Researcher: The target is an intracellular sulfur oxidation protein of the DsrE/DsrF family, from Cyclobacteriaceae: MKIIGSIFFLFICFKTSLFAQHIGLDPIVPGFGMVFQIPEATEVPDPDQEFKIIIDLVSAADNPLQVNRMVDNIARMLNLHGVGGVKKEQLNVKVAVHGGAIYSILNNAYYQKLYGVDNPNLSTYEALKQAGVEFSICGQSLIARGMEPSDMWQGAEMALSMLTTLTKYVPQGYMLMRF

The starting design is a 94-residue minibinder: MSEREEFLESLPEDDREFLERLLDAYAEYRGAESIDDIFFPEEEVARLNEFYVEYFKENISGEDADEIFERLQKKFAVYHFILLREADKEIGGY

A model of the two together, with the target as the first chain:
């Protein structure tokens, strides 16, 4: 009886210590954009809301050998909503790629031509597309850089300009975020 | 110091010396006095990378050549990235 009580007491203490650990989650984009549950949070997404989000993706990577932090942050944003109880079908996300972010959406052949390595972002873009994210690439940004649509990841559509993409969708109730 | 120079100075001495010799050879190939006289938009960076591949083959051999190439390629990819970022500031936004 004394020994059994001590063992039970240790298991309880051990379980309470585990509740203090941060749990990494990726419920919308499996394998990408891991985020933490915040059990103390009371300011959370409405799990019944429909979300329309357009991302002005402009930021260059920090390093050509690593996933662009802002591309990873798109996966994080979806996963954060999922942690808050939002389902994948409630998220309508569009991404307009331009500026320095163009270099992170090149296909492997062009990325190798510039850097001699495969584009580390492509698996992230594929996962985001599978999660329902729609990508467009600013055609004006390509012309300015002497690039062709065939030099890009083919999962994205070619847009006339990111400017016209924004003026098309923001008035339809898409919340604008800049990455 | 420029970001290019800071990056090169951060490398192990042998790697830095190899890449500096490569850049001097590239400048000569392009008819420039120095790498600093060359503008590096996307096509010029691609040309530099192609030149690096051939330069490496001509100057490094042996059993470990593939491992050395992979290691140096990753370091030189960062140098190419710096070049493109500098050039992109000149291109302007759309």
């Amino acid at each position: 009886m004394k020994i059994i009580g001590s063992i039970f007491f240790l298991f309880i203490c051990f379980k309470t210590s585990l509740f203090a650990q941060h749990i990494g989650l990726d419920p919308i984009v499996p394998g990408f954009g891991m985020v933490f549950q915040i059990p103390e949070a009371t300011e959370v997404p409405d799990p019944d809301q429909e979300f329309k989000i357009i991302i002005d993706l402009v930021s260059a990577a920090d390093n050509p050998l690593q996933v662009n932090r802002m591309v990873d942050n798109i996966a994080r944003m979806l996963n954060l909503h999922g942690v808050g109880g939002v389902k994948k079908e409630q998220l309508n996300v569009k991404v307009a790629v331009h500026g320095g972010a163009i270099y992170s959406i090149l296909n492997n052949a062009y990325y190798q031509k510039l850097y001699g390595v495969d584009n580390p972002n492509l698996s992230t873009y594929e996962a985001l597309k599978q999660a329902g994210v729609e990508f467009s690439i600013c055609g004006q940004s390509l012309i300015a850089r002497g690039m062709e649509p065939s030099d890009m990841w083919q999962g994205a559509e070619m847009a006339l300009s990111m400017l016209t993409t924004l003026t098309k969708y923001v008035p339809q109730g898409y919340m604008l975020m800049r990455f | 110091m420029s970001e290019r120079e800071e990056f090169l100075e951060s490398l192990p001495e042998d790697d830095r010396e190899f890449l500096e010799r490569l850049l001097d050879a590239y400048a000569e190939y392009r008819g420039a006095e120095s790498i600093d006289d060359i503008f590096f938009p996307e096509e010029e960076v691609a040309r530099l990378n192609e030149f690096y591949v051939e330069y490496f083959k001509e100057n490094i051999s042996g059993e470990d050549a593939d491992e050395i190439f992979e290691r140096l390629q990753k370091k030189f990819a960062v140098y190419h990235f710096i070049l493109l970022r500098e050039a992109d500031k000149e291109i302007g936004g759309y």

Where do they meet?

Modeller: Binder helix 3 lies against target Y103 and Q112 to L114. Helix 4 covers the target's A61 to L65 loop and Y115, then extends toward target Y103 and R145. Every structure and outcome here is computed rather than measured.

Researcher: Would you expect A77M to destabilise the complex?

Modeller: Yes, it is predicted to be greatly destabilised. Binder A77, in helix 4, rests against target Y115. Methionine may be too large for that space, but the variant cannot be placed reliably, so its contacts are unknown.

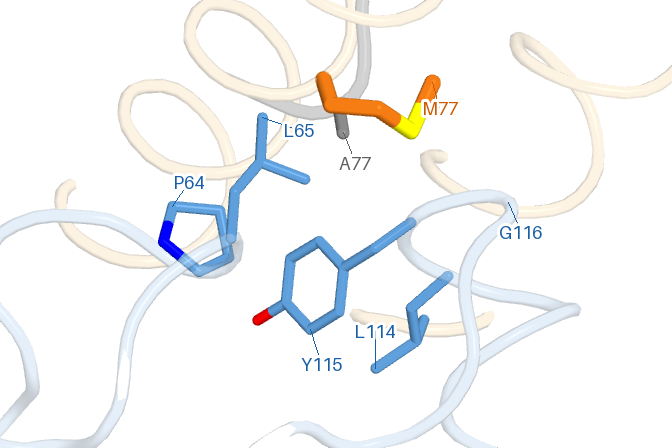
A77M near target L114, Y115 and G116, with the old side chain gray, the new one orange and target residues blue. Dashes in these pictures mark polar contacts in a single prediction; the text goes by what most predictions agree on, which may be fewer bonds.

Researcher: True or false: N49V with D88E would boost affinity.

Modeller: False; predicted affinity falls sharply. In the parent sequence, N49 in helix 3 hydrogen-bonds to the backbone of target Q112, while D88 in helix 4 hydrogen-bonds to target Y103 and forms a salt bridge with target R145. The variant has no trustworthy binding arrangement, and the pair cannot separate the swaps' effects.

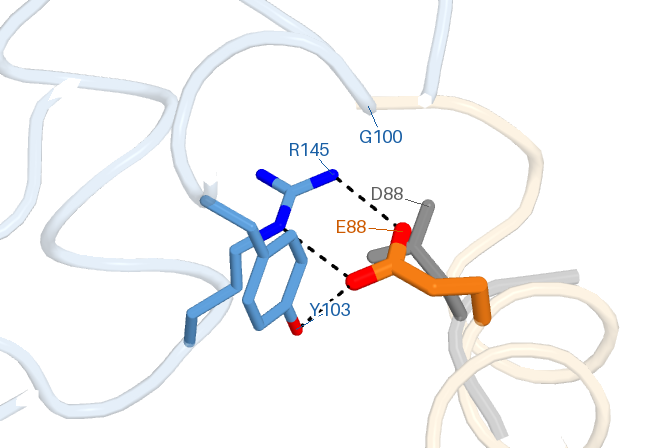
D88E beside target G100, Y103 and R145.

Researcher: I'm worried K74E with V78K might wreck binding. Should I be?

Modeller: Yes, binding is predicted to worsen. In helix 4, position 74 still touches target L65, and position 78 still only grazes target N63 to L65. Binder Y94 even gains a backbone hydrogen bond to target R145, so the contacts don't explain the decline.

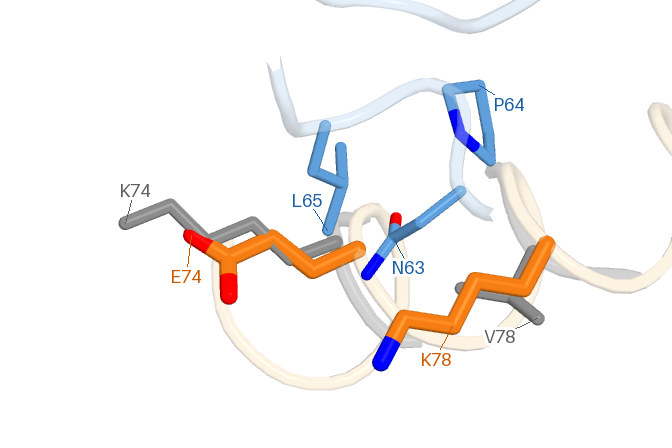
K74E and V78K beside target N63, P64 and L65.

Researcher: Is F81N likely to be harmful to binding?

Modeller: No, it is predicted to be highly beneficial. Binder F81, in helix 4, lies against target A61, D62, P64 and Y115. Asparagine still touches P64 and Y115, and adds hydrogen bonds to Y115 and the backbone of A61 and D62. Binder R85 also reaches target A60. The loop's backbone probably prefers an amide partner to a nonpolar ring. F81N joins the parent sequence.

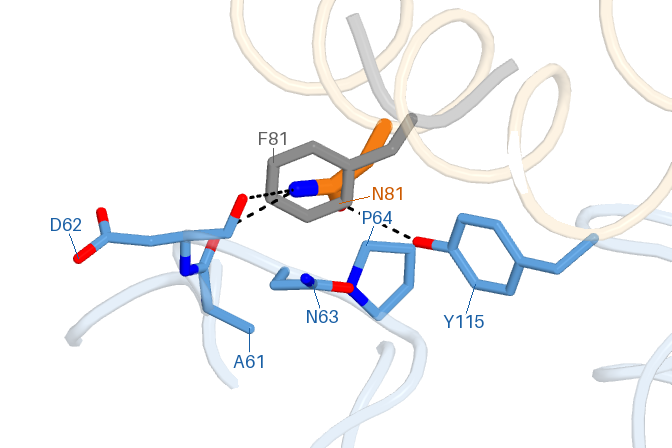
F81N among target A61, D62, P64 and Y115.

Researcher: How does A46Y with Y94L affect recognition of the target?

Modeller: Predicted recognition is essentially the same. Position 46 in helix 3 touches target K113 with either side chain. At the binder's tail, leucine trades tyrosine's contact with target L163 for A144, and its backbone hydrogen-bonds to target G99 and R145. Neither swap is kept.

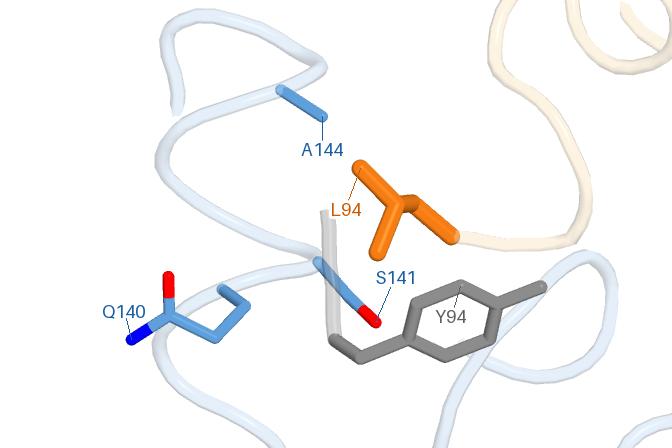
Y94L near target Q140, S141 and A144, with the old binder laid onto the new pose.

Researcher: Which direction does affinity move with D88L?

Modeller: Steeply downward, in the prediction. Leucine gives up aspartate's hydrogen bond to target Y103 and salt bridge with target R145, and only brushes target G100 and R145. This spot appears to need a polar partner.

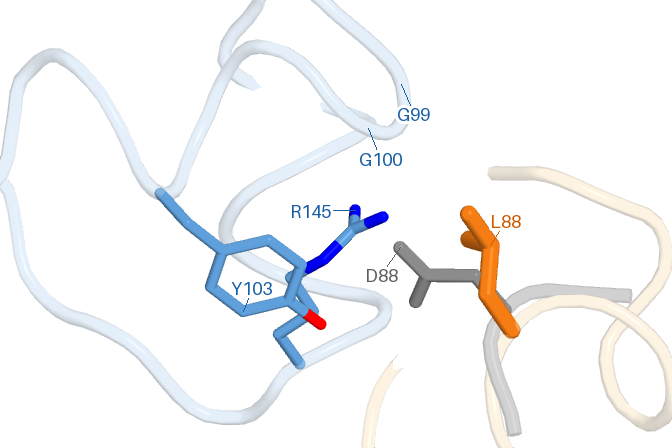
D88L near target G99, G100, Y103 and R145.

Researcher: Would you expect E42L with V45I to destabilise the complex?

Modeller: Yes, the modelled complex is less stable. In helix 3, E42 touches target R145 and M147, whereas leucine touches Y103 and R145. Isoleucine at 45 retains little of valine's contact with target L114. Binder Q73 also shifts its hydrogen bond from the backbone of target Y115 to G116. The fit may be disturbed, but neither swap can be blamed alone.

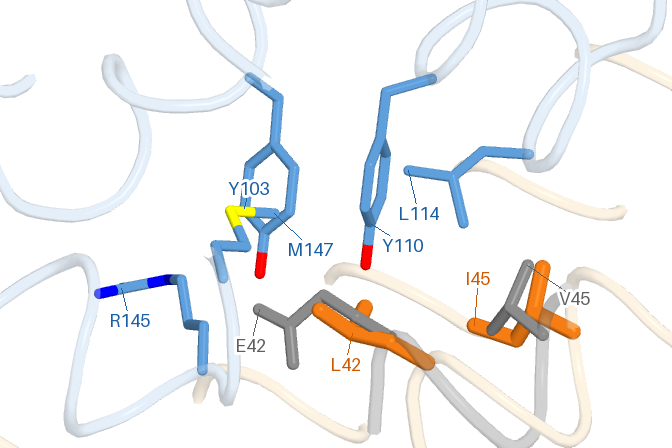
E42L and V45I beside target Y103, L114, R145 and M147.

Researcher: True or false: N49V alone would boost affinity.

Modeller: False; computed affinity drops a long way. Binder N49 hydrogen-bonds to the backbone of target Q112 and K113. Valine cannot, and leans on target L114 instead, while binder Q73 loses its bond to the backbone of target Y115. Nonpolar contact seems a poor replacement for those bonds.

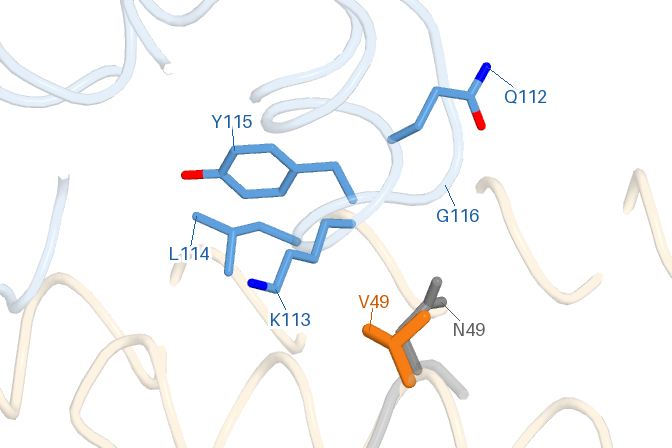
N49V alongside target Q112 to G116.

Researcher: Should I worry that L84M might wreck binding?

Modeller: Yes, binding is predicted to weaken. In helix 4, L84 touches target Y103 and Y115, but methionine keeps only Y103. Binder N81 also loses its packing against Y115, and binder D88 against Y103. Leucine's branched shape probably fits better between these tyrosines.

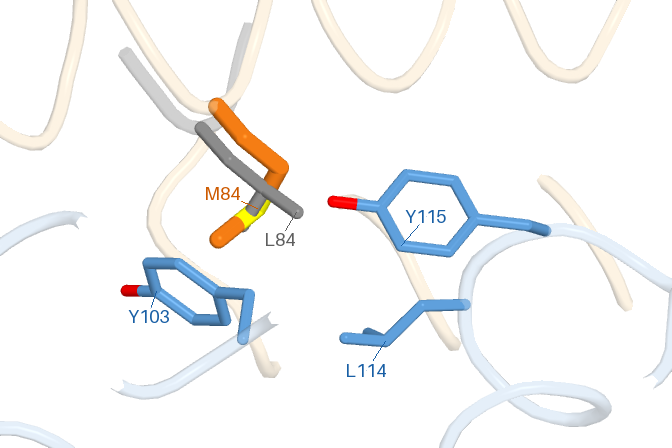
L84M with target Y103, L114 and Y115.

Researcher: Is F76L with G93N likely to harm binding?

Modeller: No, the pair is predicted to help. Neither position 76 in helix 4 nor 93 in the tail holds a lasting target contact, before or after, and binder N49 loses its bond to the backbone of target K113. The contacts leave the gain unexplained. Both swaps enter the parent sequence.

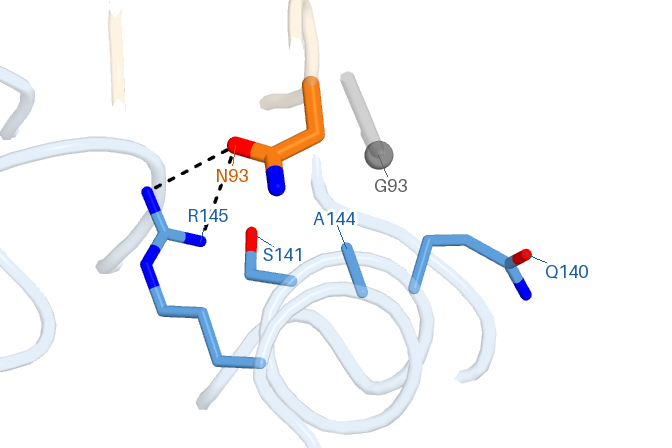
G93N with target Q140, S141, A144 and R145.

Researcher: On this parent sequence, what does D88L do to recognition?

Modeller: Predicted recognition suffers. Leucine settles against target G100 but again forfeits the hydrogen bond to target Y103 and the salt bridge with target R145, which supports a preference for polarity here.

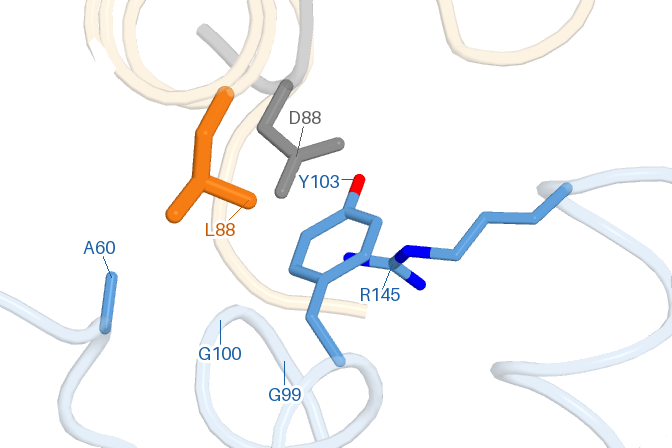
D88L with target A60, G100, Y103 and R145.

Researcher: Which way does affinity move with R85L?

Modeller: It is predicted to stay about level. Both side chains at this helix 4 position touch target A60, and leucine adds target Y103. Arginine's charge looks dispensable, but the parent sequence keeps R85.

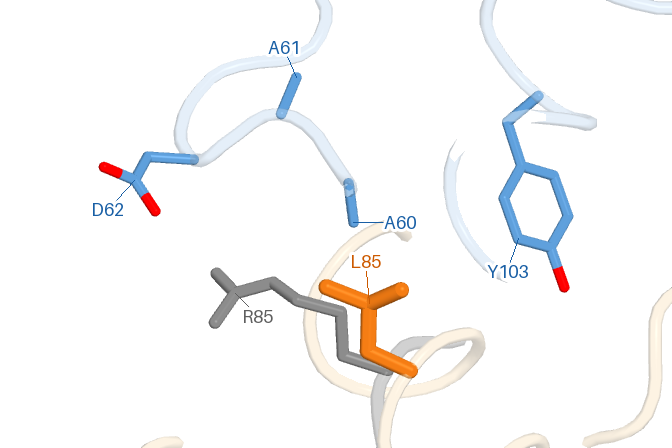
R85L beside target A60, A61, D62 and Y103.

Researcher: Would you expect E42P to destabilise the complex?

Modeller: No, it is predicted to be stabilised. In this parent sequence, E42 hydrogen-bonds to target Y103, forms a salt bridge with R145 and touches M147. Proline gives those up and nestles against target Y103, Y110 and R145. Its compact ring may suit the aromatic patch, and proline is often tolerated near the start of a helix. E42P is carried forward.

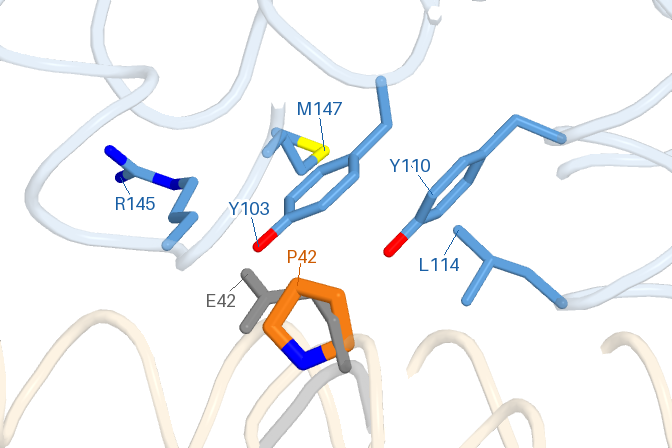
E42P among target Y103, Y110, R145 and M147.

Researcher: True or false: D88S would boost affinity.

Modeller: False; predicted affinity stays roughly level. Serine loses the contact with target Y103 and the salt bridge, but hydrogen-bonds to target R145. Binder N81 and L84 gain packing against target Y115 and L114 respectively, and binder R85 bonds to the backbone of target A61. These may compensate, so a negative charge seems optional. D88 stays.

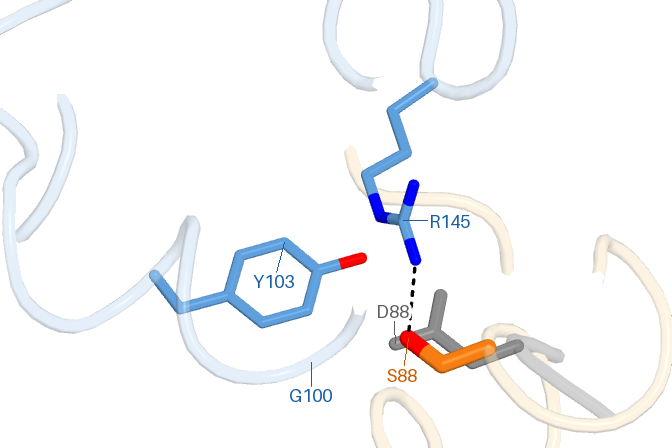
D88S beside target G100, Y103 and R145.

Researcher: I'm worried F7H with Y94G might wreck binding. Should I be?

Modeller: No, predicted binding is largely unaffected. Position 7 in helix 1 has no consistent target contact either way. Binder Y94 touches target Q140 and A144, and its backbone bonds to target R145. Glycine only skims that patch, but binder G92 supplies a backbone bond to R145 and binder I91 packs against it, perhaps making up the difference. Neither swap is kept.

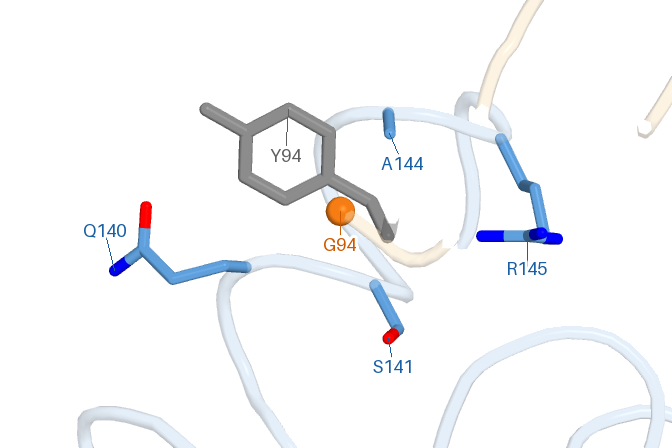
Y94G near target Q140, S141, A144 and R145.

Researcher: Is R85M with Y94D likely to be harmful?

Modeller: No, the prediction is neutral. Methionine keeps the contact with target A60 and adds Y103. Aspartate leaves tyrosine's partners for hydrogen bonds with target H98, S141 and S161, and touches M162. Binder N81 regains packing against target Y115 but loses its bond to the backbone of target D62. The parent sequence is unchanged.

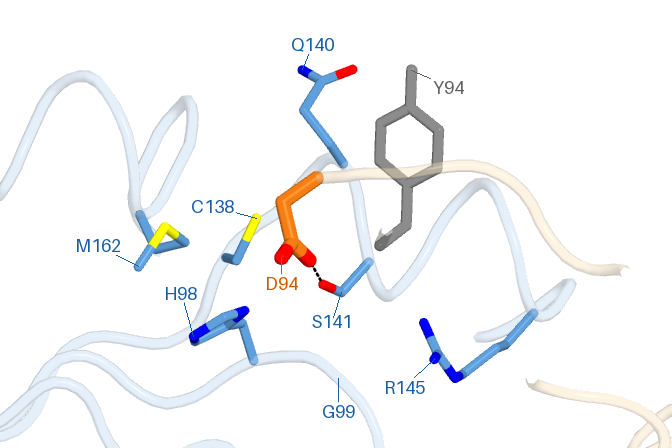
Y94D among target H98, S141, R145 and M162.

Researcher: Which design ranks best overall?

Modeller: The one carrying E42P, F76L, F81N and G93N, which has a confidently modelled interface and is predicted to bind far better than the start: MSEREEFLESLPEDDREFLERLLDAYAEYRGAESIDDIFFPPEEVARLNEFYVEYFKENISGEDADEIFERLQKKLAVYHNILLREADKEIGNY

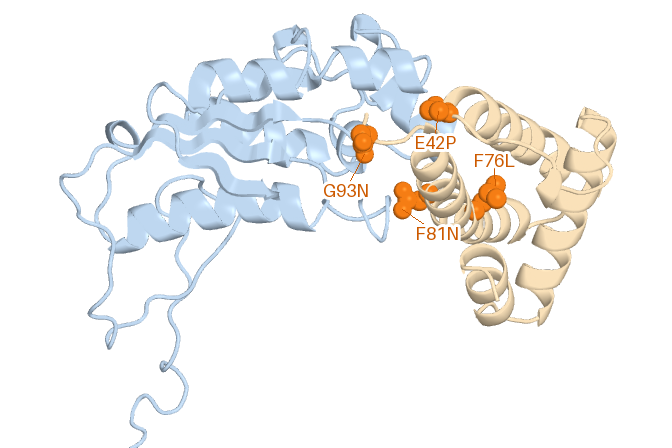
The final complex, with the target pale blue, the binder pale orange and side chains that differ from the start as orange spheres.

Researcher: What does this target want from a binder?

Modeller: The predictions favor hydrogen-bonding partners for the target's backbone and a close fit around its tyrosines. That means asparagine at binder position 81 for target A61, D62 and Y115, leucine at 84 between target Y103 and Y115, a small alanine at 77, and proline at 42 against target Y103 and Y110. Binder position 88 does best with a polar partner for target R145, either aspartate or serine. Asparagine is strongly favored over valine at 49, although its bonds are not among the final design's contacts. F76L and G93N are favored together, for unclear reasons, while binder positions 46, 85 and 94 appear tolerant.

The predictions argue against methionine at binder 77 or 84, phenylalanine at 81, valine at 49 and leucine at 88, and against the pairs K74E with V78K and E42L with V45I.